Client: The target is a TraR/DksA-family transcriptional regulator from Desulfovibrionaceae, possibly one domain of it, and the binder is an antibody Fv.
Target sequence: MNDADRDRMKRCLAEEMERCRAEIARLETTADPVAVDSAVGRLSRMDTLVNQGVSGQSLSKARRRLLLLDRALRNADYPGFGECVECGNPIPVKRLLLVPETEYCVHCAPE
Starting design, heavy and light chains: VH: QVQLVQSGAELKKPGASVKLSCKASGYDFTEYGISWVKQATGQGLEWIGEILPFNDKTYYNEKFKGRATLTADKSTSTAYMELRSLRSEDSAVYFCARRGRGWSIAIWGTGTTVTVSS VL: DIQMTQSPSSLSASVGDRVTITCKASDHVSNFLAWYQQKPGQAPRLLISGASNLQTGVPSRFSGSGTGKDYTLTISSLQPEDFATYYCQQNVATPYTFGGGTKVEIK
Every structure here, and every rise, fall or lack of change in binding, is a computational estimate, not a measurement. Residues are numbered sequentially along each chain. The starting design is the first reference. How is the predicted favourability of binding affected by heavy-chain Phe54 to Tyr in CDR-H2 together with heavy-chain Trp103 to Lys in CDR-H3?

Consultant: It goes down, by a large predicted margin, so the reference stays as it was. There, heavy-chain Phe54 lies against target Asp77, while heavy-chain Trp103 covers target Arg71 and Asn75 and hydrogen-bonds to target Glu103. The candidate has no reliable predicted pose, so its new contacts can't be read. One plausible factor is that Lys gives up the broad aromatic surface of Trp and brings positive charge towards Arg71, but the two replacements are not separated.

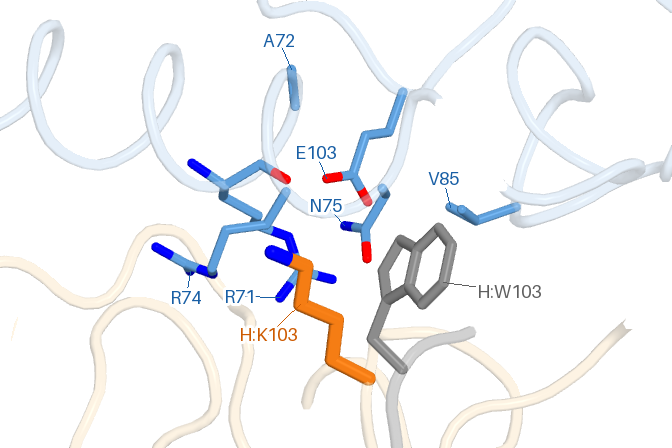
Heavy-chain Trp103 to Lys, with the old side chain in gray, the new one in orange and target residues Arg71, Ala72, Arg74, Asn75, Val85 and Glu103 in blue, the variant being laid onto the earlier design's pose. Each close-up shows one of several predicted models, with close polar atoms joined by dashes; only those that persist from model to model count as bonds in the text.

Client: Consider heavy-chain Phe54 to Lys with heavy-chain Trp103 to Tyr. Does the pair raise, lower or preserve binding to the target?

Consultant: It lowers it, according to the prediction, and the reference is kept. The same two side chains are exchanged as before, the one beside target Asp77 and the one over target Arg71 and Asn75. Again the modelled pose is too uncertain to interpret. Tyr is smaller than Trp, which may cost some coverage, but the contacts can't confirm that.

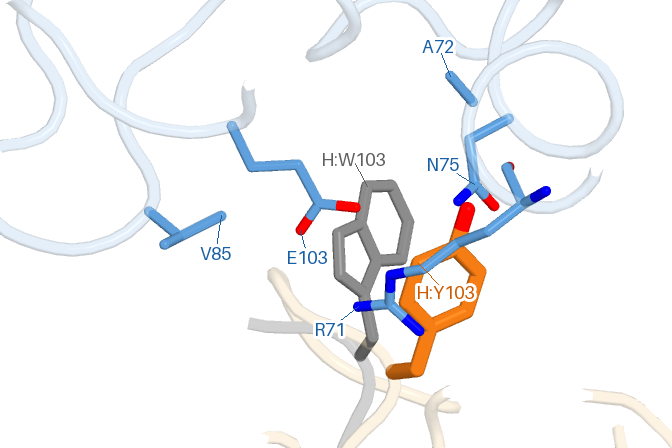
Heavy-chain Trp103 to Tyr, the variant laid onto the earlier design's pose, with target Arg71, Ala72, Asn75, Val85 and Glu103.

Client: Is it true that heavy-chain Thr30 to Tyr with heavy-chain Tyr32 to Asn, both in CDR-H1, would leave binding to the target unaffected?

Consultant: Yes, it is predicted to be essentially unaffected, and the replacements are not carried forward. In the reference, Thr30 only grazes target Pro79 and Tyr32 only grazes target Tyr78. Tyr30 then brushes both target residues, and Asn32 still just reaches Tyr78. Slight contacts replaced by slight contacts would fit a neutral result, although the salt bridge from heavy-chain Arg101 to target Glu83 also disappears from the model.

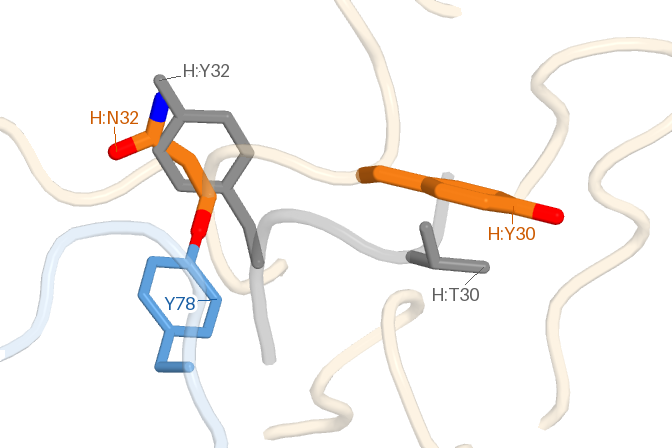
Heavy-chain Thr30 to Tyr and Tyr32 to Asn, with target Tyr78.

Client: How do heavy-chain Gly102 to Arg, in CDR-H3, and light-chain Asn91 to Asp, in CDR-L3, look for binding?

Consultant: Promising: binding is predicted to improve, and both replacements enter the reference. Gly102 has little contact with target Arg71 and Val85. Arg102 lies against Val85, and its side chain hydrogen-bonds to the backbone of target Val85 and Glu86. Light-chain Asp91 keeps the backbone hydrogen bond that Asn91 made to target Arg71 and adds a salt bridge to it. The likely reason is the added polar and charged contact, though the shares of the two can't be told apart.

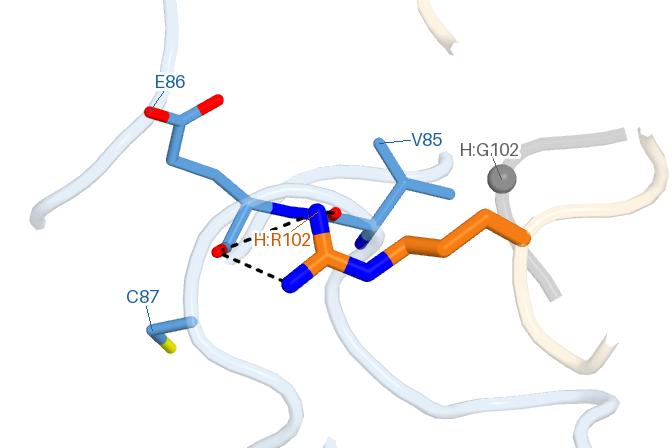
Heavy-chain Gly102 to Arg, with target Val85, Glu86 and Cys87.

Client: Is the candidate with heavy-chain Trp103 to Glu and light-chain Asn31 to Phe, in CDR-L1, worse at binding than the reference?

Consultant: No, the two are predicted to be comparable, so the reference is unchanged. In it, Trp103 now reaches target Tyr78, Gly80 and Phe81 as well as Arg71, Asn75 and Glu103. Glu103 of the heavy chain holds none of these steadily, and light-chain Phe31 gains nothing lasting near target Tyr104. The salt bridge from light-chain Asp91 to target Arg71 is lost too. Against that, heavy-chain Arg99 and Arg101 pick up contacts with target Tyr78 and Gly80, which may offset the losses.

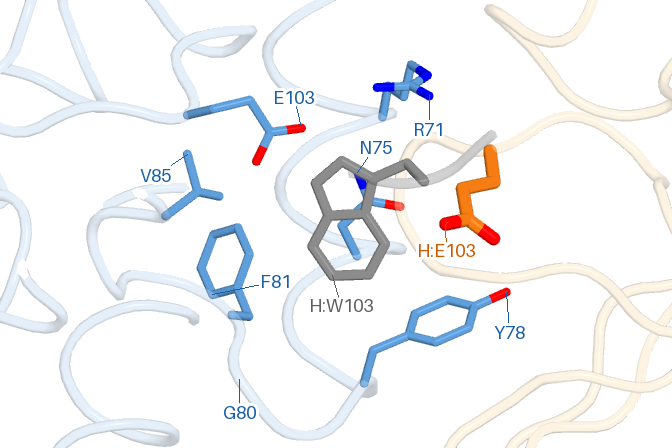
Heavy-chain Trp103 to Glu, with target Arg71, Asn75, Tyr78, Gly80, Phe81, Val85 and Glu103.

Client: Claim: on this reference, the candidate with heavy-chain Phe54 to Lys and heavy-chain Trp103 to Tyr is a better binder. Agree or disagree?

Consultant: Disagree; it is predicted to be about equal, and the reference stands. Phe54 rests on target Pro79 here, whereas the Lys54 side chain hydrogen-bonds to the backbone of target Asp77. Tyr103 keeps target Asn75 and Tyr78 and hydrogen-bonds to the backbone of Phe81, but gives up Arg71 and Glu103. Gains and losses seem roughly balanced. The same pair was predicted to be worse on the starting design, so its effect depends on the surrounding residues.

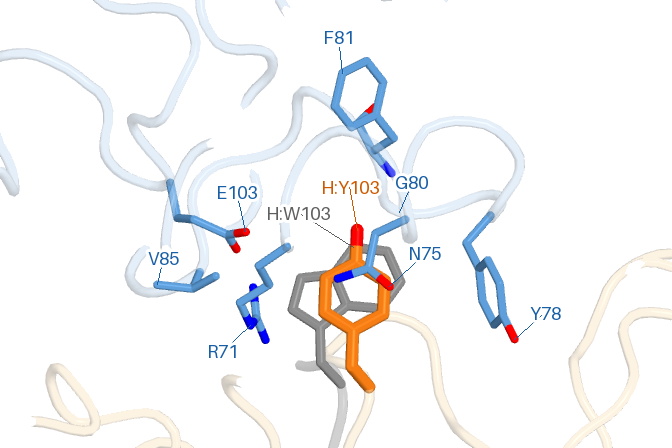
Heavy-chain Trp103 to Tyr, with target Arg71, Asn75, Tyr78, Gly80, Phe81, Val85 and Glu103.

Client: How is the predicted favourability of binding affected by light-chain Asp27 to Ile, in CDR-L1, with light-chain Tyr96 to Val, in CDR-L3?

Consultant: It is essentially unaffected, and neither replacement is kept. Residue 27 stays at the margin of target Leu67 in both versions. Tyr96 hydrogen-bonds to target Arg74, and Val, which has no polar side-chain group, leaves that spot without steady contact. The prediction suggests this hydrogen bond adds little, unless Ile27 masks a small cost.

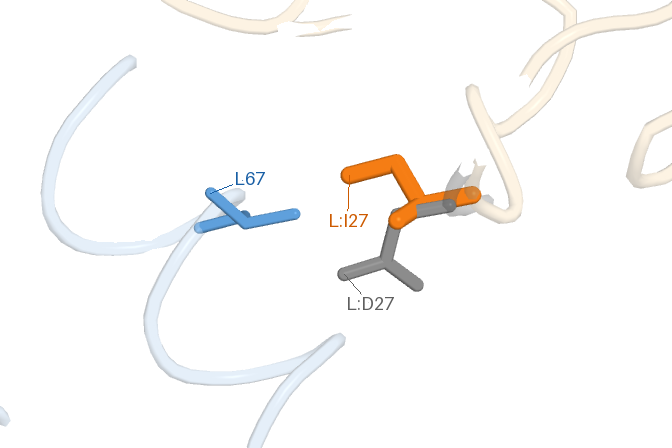
Light-chain Asp27 to Ile, with target Leu67.

Client: Consider light-chain Asp27 to Phe with light-chain Val92 to Tyr, in CDR-L3. Does the pair raise, lower or preserve binding?

Consultant: It is predicted to lower it, so the reference remains. Yet the new side chains touch more of the target: Phe27 lies on Arg63, Arg64 and Leu67, and Tyr92 covers Leu67 and Leu68, hydrogen-bonds to the backbone of Arg64 and keeps Val92's backbone hydrogen bond to Arg74. The salt bridge between light-chain Asp91 and target Arg71 is lost, but that also happened in a neutral candidate. The contacts don't fully explain this drop.

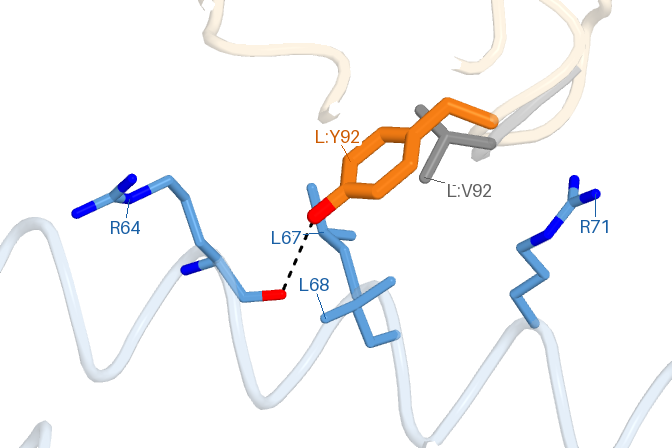
Light-chain Val92 to Tyr, with target Arg64, Leu67, Leu68 and Arg71.

Client: Is it true that heavy-chain Trp103 to Tyr with light-chain Phe32 to Lys, in CDR-L1, would leave binding unaffected?

Consultant: No, binding is predicted to rise, and both replacements join the reference. Tyr103 keeps target Arg71, Asn75, Tyr78 and Glu103 in reach and hydrogen-bonds to the backbone of Gly80 and Phe81. Light-chain Lys32 stays against target Leu68 and Arg71, as Phe32 did, and forms a salt bridge with target Glu103. That opposite-charge pairing may outweigh the like charge of nearby Arg71. The pair was tried only together, so neither earns the credit alone.

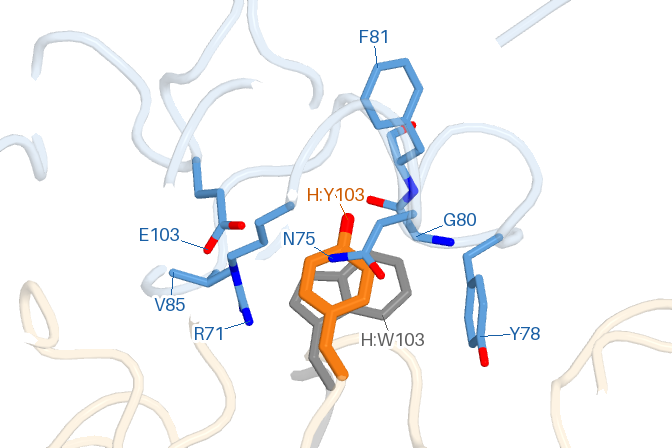
Heavy-chain Trp103 to Tyr, with target Arg71, Asn75, Tyr78, Gly80, Phe81, Val85 and Glu103.

Client: How does heavy-chain Phe54 to Lys with heavy-chain Lys57 to Glu, both in CDR-H2, look for binding?

Consultant: Unremarkable, with binding predicted to be unchanged; the reference keeps Phe54 and Lys57. Phe54 sits against target Asp77, and Lys54 does too, adding a side-chain hydrogen bond to that residue's backbone. Residue 57 has no steady contact with the target as either Lys or Glu, which may be why reversing its charge shows no clear effect.

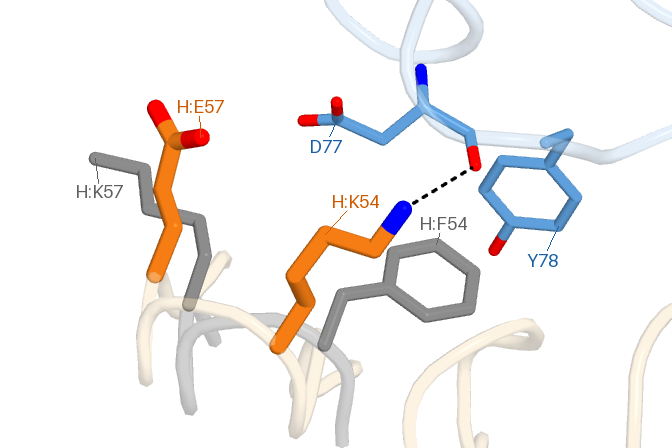
Heavy-chain Phe54 to Lys and Lys57 to Glu, with target Asp77 and Tyr78.

Client: Is the candidate with heavy-chain Phe54 to Lys and heavy-chain Arg99 to Leu, in CDR-H3, worse at binding than the reference?

Consultant: No, it is predicted to be better, and both replacements are carried forward. Arg99 hydrogen-bonds to target Asn75 and Tyr78 but lies close to the like-charged Arg71. Leu99 keeps only the contact with Tyr78, and Lys54 just reaches target Asp77. Relief from the repulsion, with a nonpolar side chain against an aromatic ring, is a reasonable inference. Heavy-chain Glu50, Leu52 and Asn55 also gain contacts with Tyr78 or Asp77, while several contacts to Pro79 and Tyr78 are lost, so the credit stays shared.

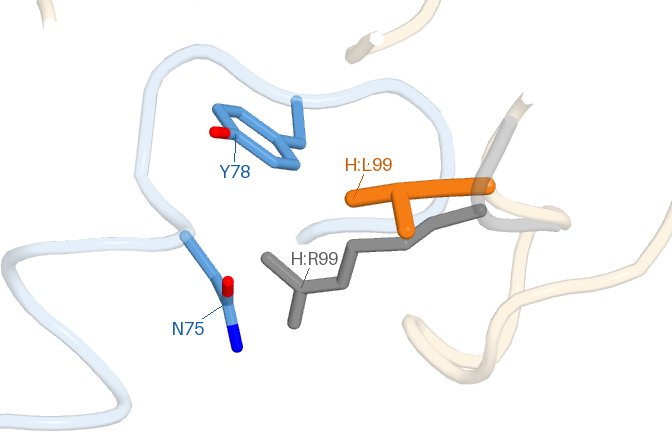
Heavy-chain Arg99 to Leu, with target Asn75 and Tyr78.

Client: Claim: the candidate with heavy-chain Glu50 to Ala, in CDR-H2, and heavy-chain Arg102 to Lys is a better binder than the reference. Agree or disagree?

Consultant: Disagree; it is predicted to bind far worse, and the reference holds. There, Glu50 hydrogen-bonds to target Tyr78 and lies against it, while Arg102 hydrogen-bonds to the backbone of target Val85 and Glu86. No trustworthy pose emerges for the candidate. Ala can't replace Glu50's polar contact, which may be part of the loss; whether Lys102 adds to it is unresolved.

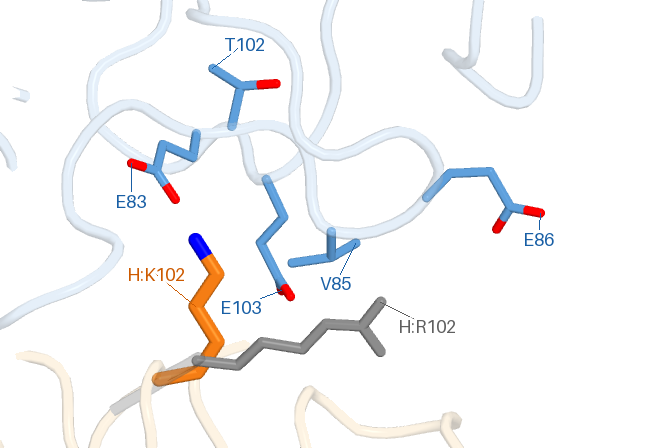
Heavy-chain Arg102 to Lys, with target Glu83, Val85, Glu86, Thr102 and Glu103.

Client: How is the predicted favourability of binding affected by heavy-chain Leu99 to Gly with light-chain Thr94 to Ile, in CDR-L3?

Consultant: It goes down, and the reference is retained. Leu99 covers target Tyr78, and Gly, with no side chain, leaves that contact empty. Light-chain Ile94 still lies on target Arg74, as Thr94 did. The lost nonpolar contact at position 99 is therefore the more visible candidate cause, though Ile94 isn't cleared. Heavy-chain Tyr32 and Glu50 also lose their packing on Pro79 and Tyr78.

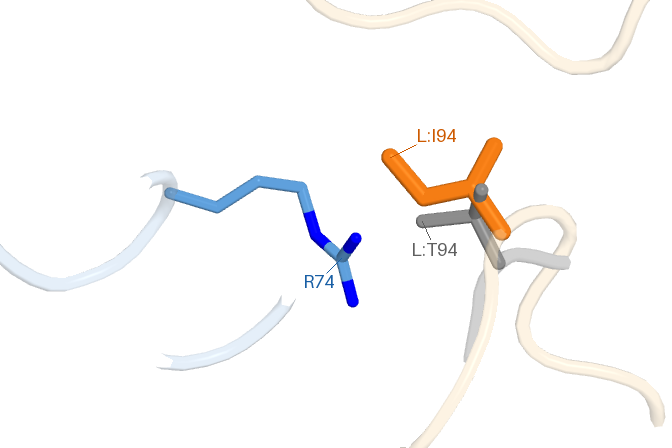
Light-chain Thr94 to Ile, with target Arg74.

Client: Consider heavy-chain Leu99 to Gly with heavy-chain Arg102 to Gly. Does the pair raise, lower or preserve binding?

Consultant: It is predicted to lower it greatly, so neither is adopted. Gly99 again leaves target Tyr78 uncovered. Gly102 loses Arg102's side-chain hydrogen bonds to the backbone of Val85 and Glu86, keeping only a backbone hydrogen bond to target Arg71. Removing two contacting side chains at once probably accounts for much of the fall, in proportions that can't be assigned.

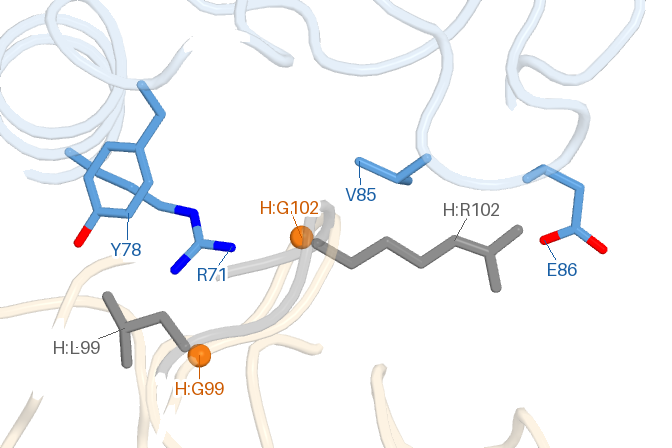
Heavy-chain Arg102 to Gly and Leu99 to Gly, with target Arg71, Tyr78, Val85 and Glu86.

Client: Is it true that heavy-chain Tyr32 to Phe, in CDR-H1, with heavy-chain Glu50 to Tyr would leave binding unaffected?

Consultant: No, binding is predicted to drop steeply, and the reference stays. Tyr32 lies on target Pro79, while Phe32 turns up on Tyr78 instead. Tyr50 loses Glu50's hydrogen bond to Tyr78 and hardly meets that residue. The larger side chain may disturb its neighbours: Leu99 leaves Tyr78, and Arg101 loses its salt bridge to target Glu83.

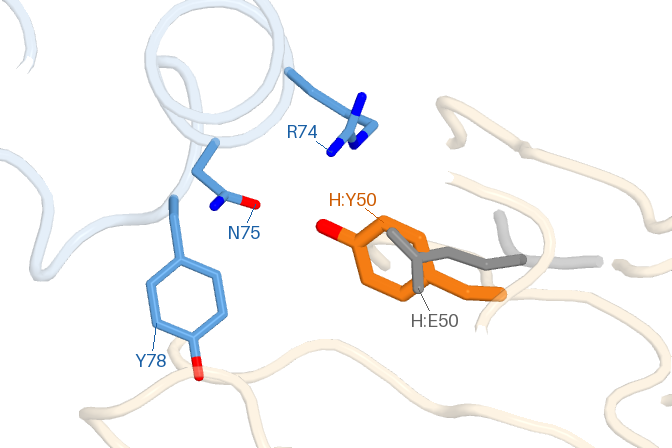
Heavy-chain Glu50 to Tyr, with target Arg74, Asn75 and Tyr78.

Client: How does heavy-chain Tyr32 to Lys with light-chain Asp91 to Val look for binding?

Consultant: Poor; binding is predicted to deteriorate badly, and the reference is unchanged. Lys32 exchanges target Pro79 for a salt bridge with target Glu86. Val91 can't carry the charge that pairs Asp91 with target Arg71, and the backbone hydrogen bond there goes as well. The whole binder also settles in a different pose, so the fall can't be pinned on either replacement.

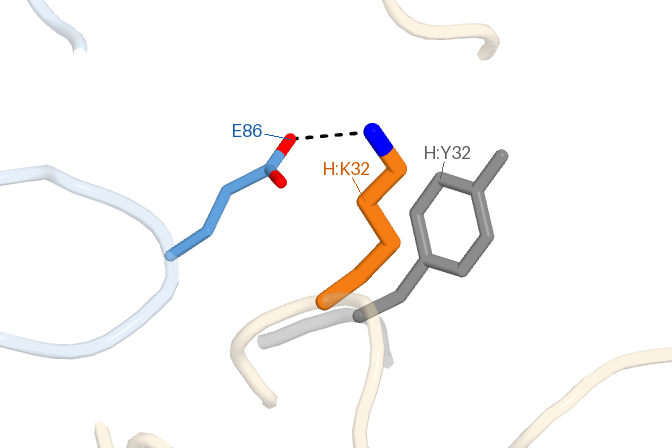
Heavy-chain Tyr32 to Lys, the old binder laid onto the new pose, with target Glu86.

Client: Which design is the overall best, then?

Consultant: It is the reference that has stood since heavy-chain Phe54 to Lys and Arg99 to Leu were adopted. It also carries heavy-chain Gly102 to Arg and Trp103 to Tyr, and light-chain Phe32 to Lys and Asn91 to Asp. It is predicted to bind far better than the starting design.
Final design, heavy and light chains: VH: QVQLVQSGAELKKPGASVKLSCKASGYDFTEYGISWVKQATGQGLEWIGEILPKNDKTYYNEKFKGRATLTADKSTSTAYMELRSLRSEDSAVYFCARLGRRYSIAIWGTGTTVTVSS VL: DIQMTQSPSSLSASVGDRVTITCKASDHVSNKLAWYQQKPGQAPRLLISGASNLQTGVPSRFSGSGTGKDYTLTISSLQPEDFATYYCQQDVATPYTFGGGTKVEIK

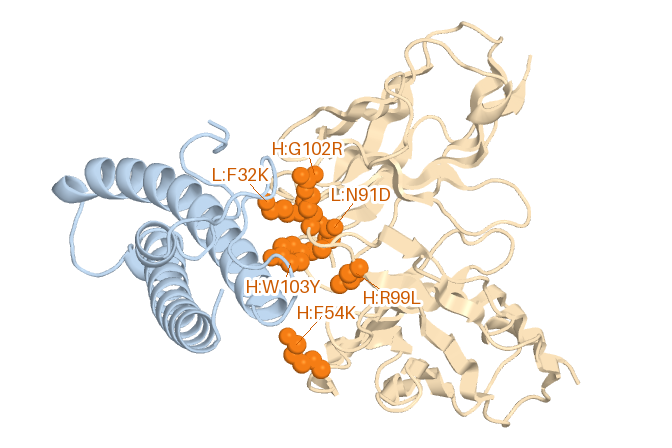
The whole final complex, with the target in pale blue, the binder in pale orange and the side chains that differ from the start as orange spheres.

Client: What does this target want from a binder?

Consultant: The predictions favor a heavy chain that surrounds target Tyr78 and reaches the neighbouring loop. Position 99 suits a nonpolar side chain such as Leu; both candidates with Gly there fall. Position 50 suits Glu, since Ala and Tyr each appear in much weaker pairs. Position 102 favors Arg, which reaches the backbone of Val85 and Glu86; Lys and Gly there also come only in much weaker pairs. Position 103 depends on context: Tyr does well in the final setting, Glu was neutral in an earlier one, and Lys appeared in a sharply weaker pair. Lys54 is tolerated beside Asp77, without clear benefit of its own. Heavy-chain Tyr32 is best kept in the final design, though Asn was tolerated at the start.

On the light chain, the predictions favor charges that match the target's: Asp91 facing Arg71, and Lys32 facing Glu103. What to avoid is stripping side chains from around Tyr78, placing positive charge near Arg71 without an acidic partner, and assuming that more contact means better binding, as the Phe27 and Tyr92 pair shows. Most of these replacements were tried in pairs, so each lesson about a single position remains tentative.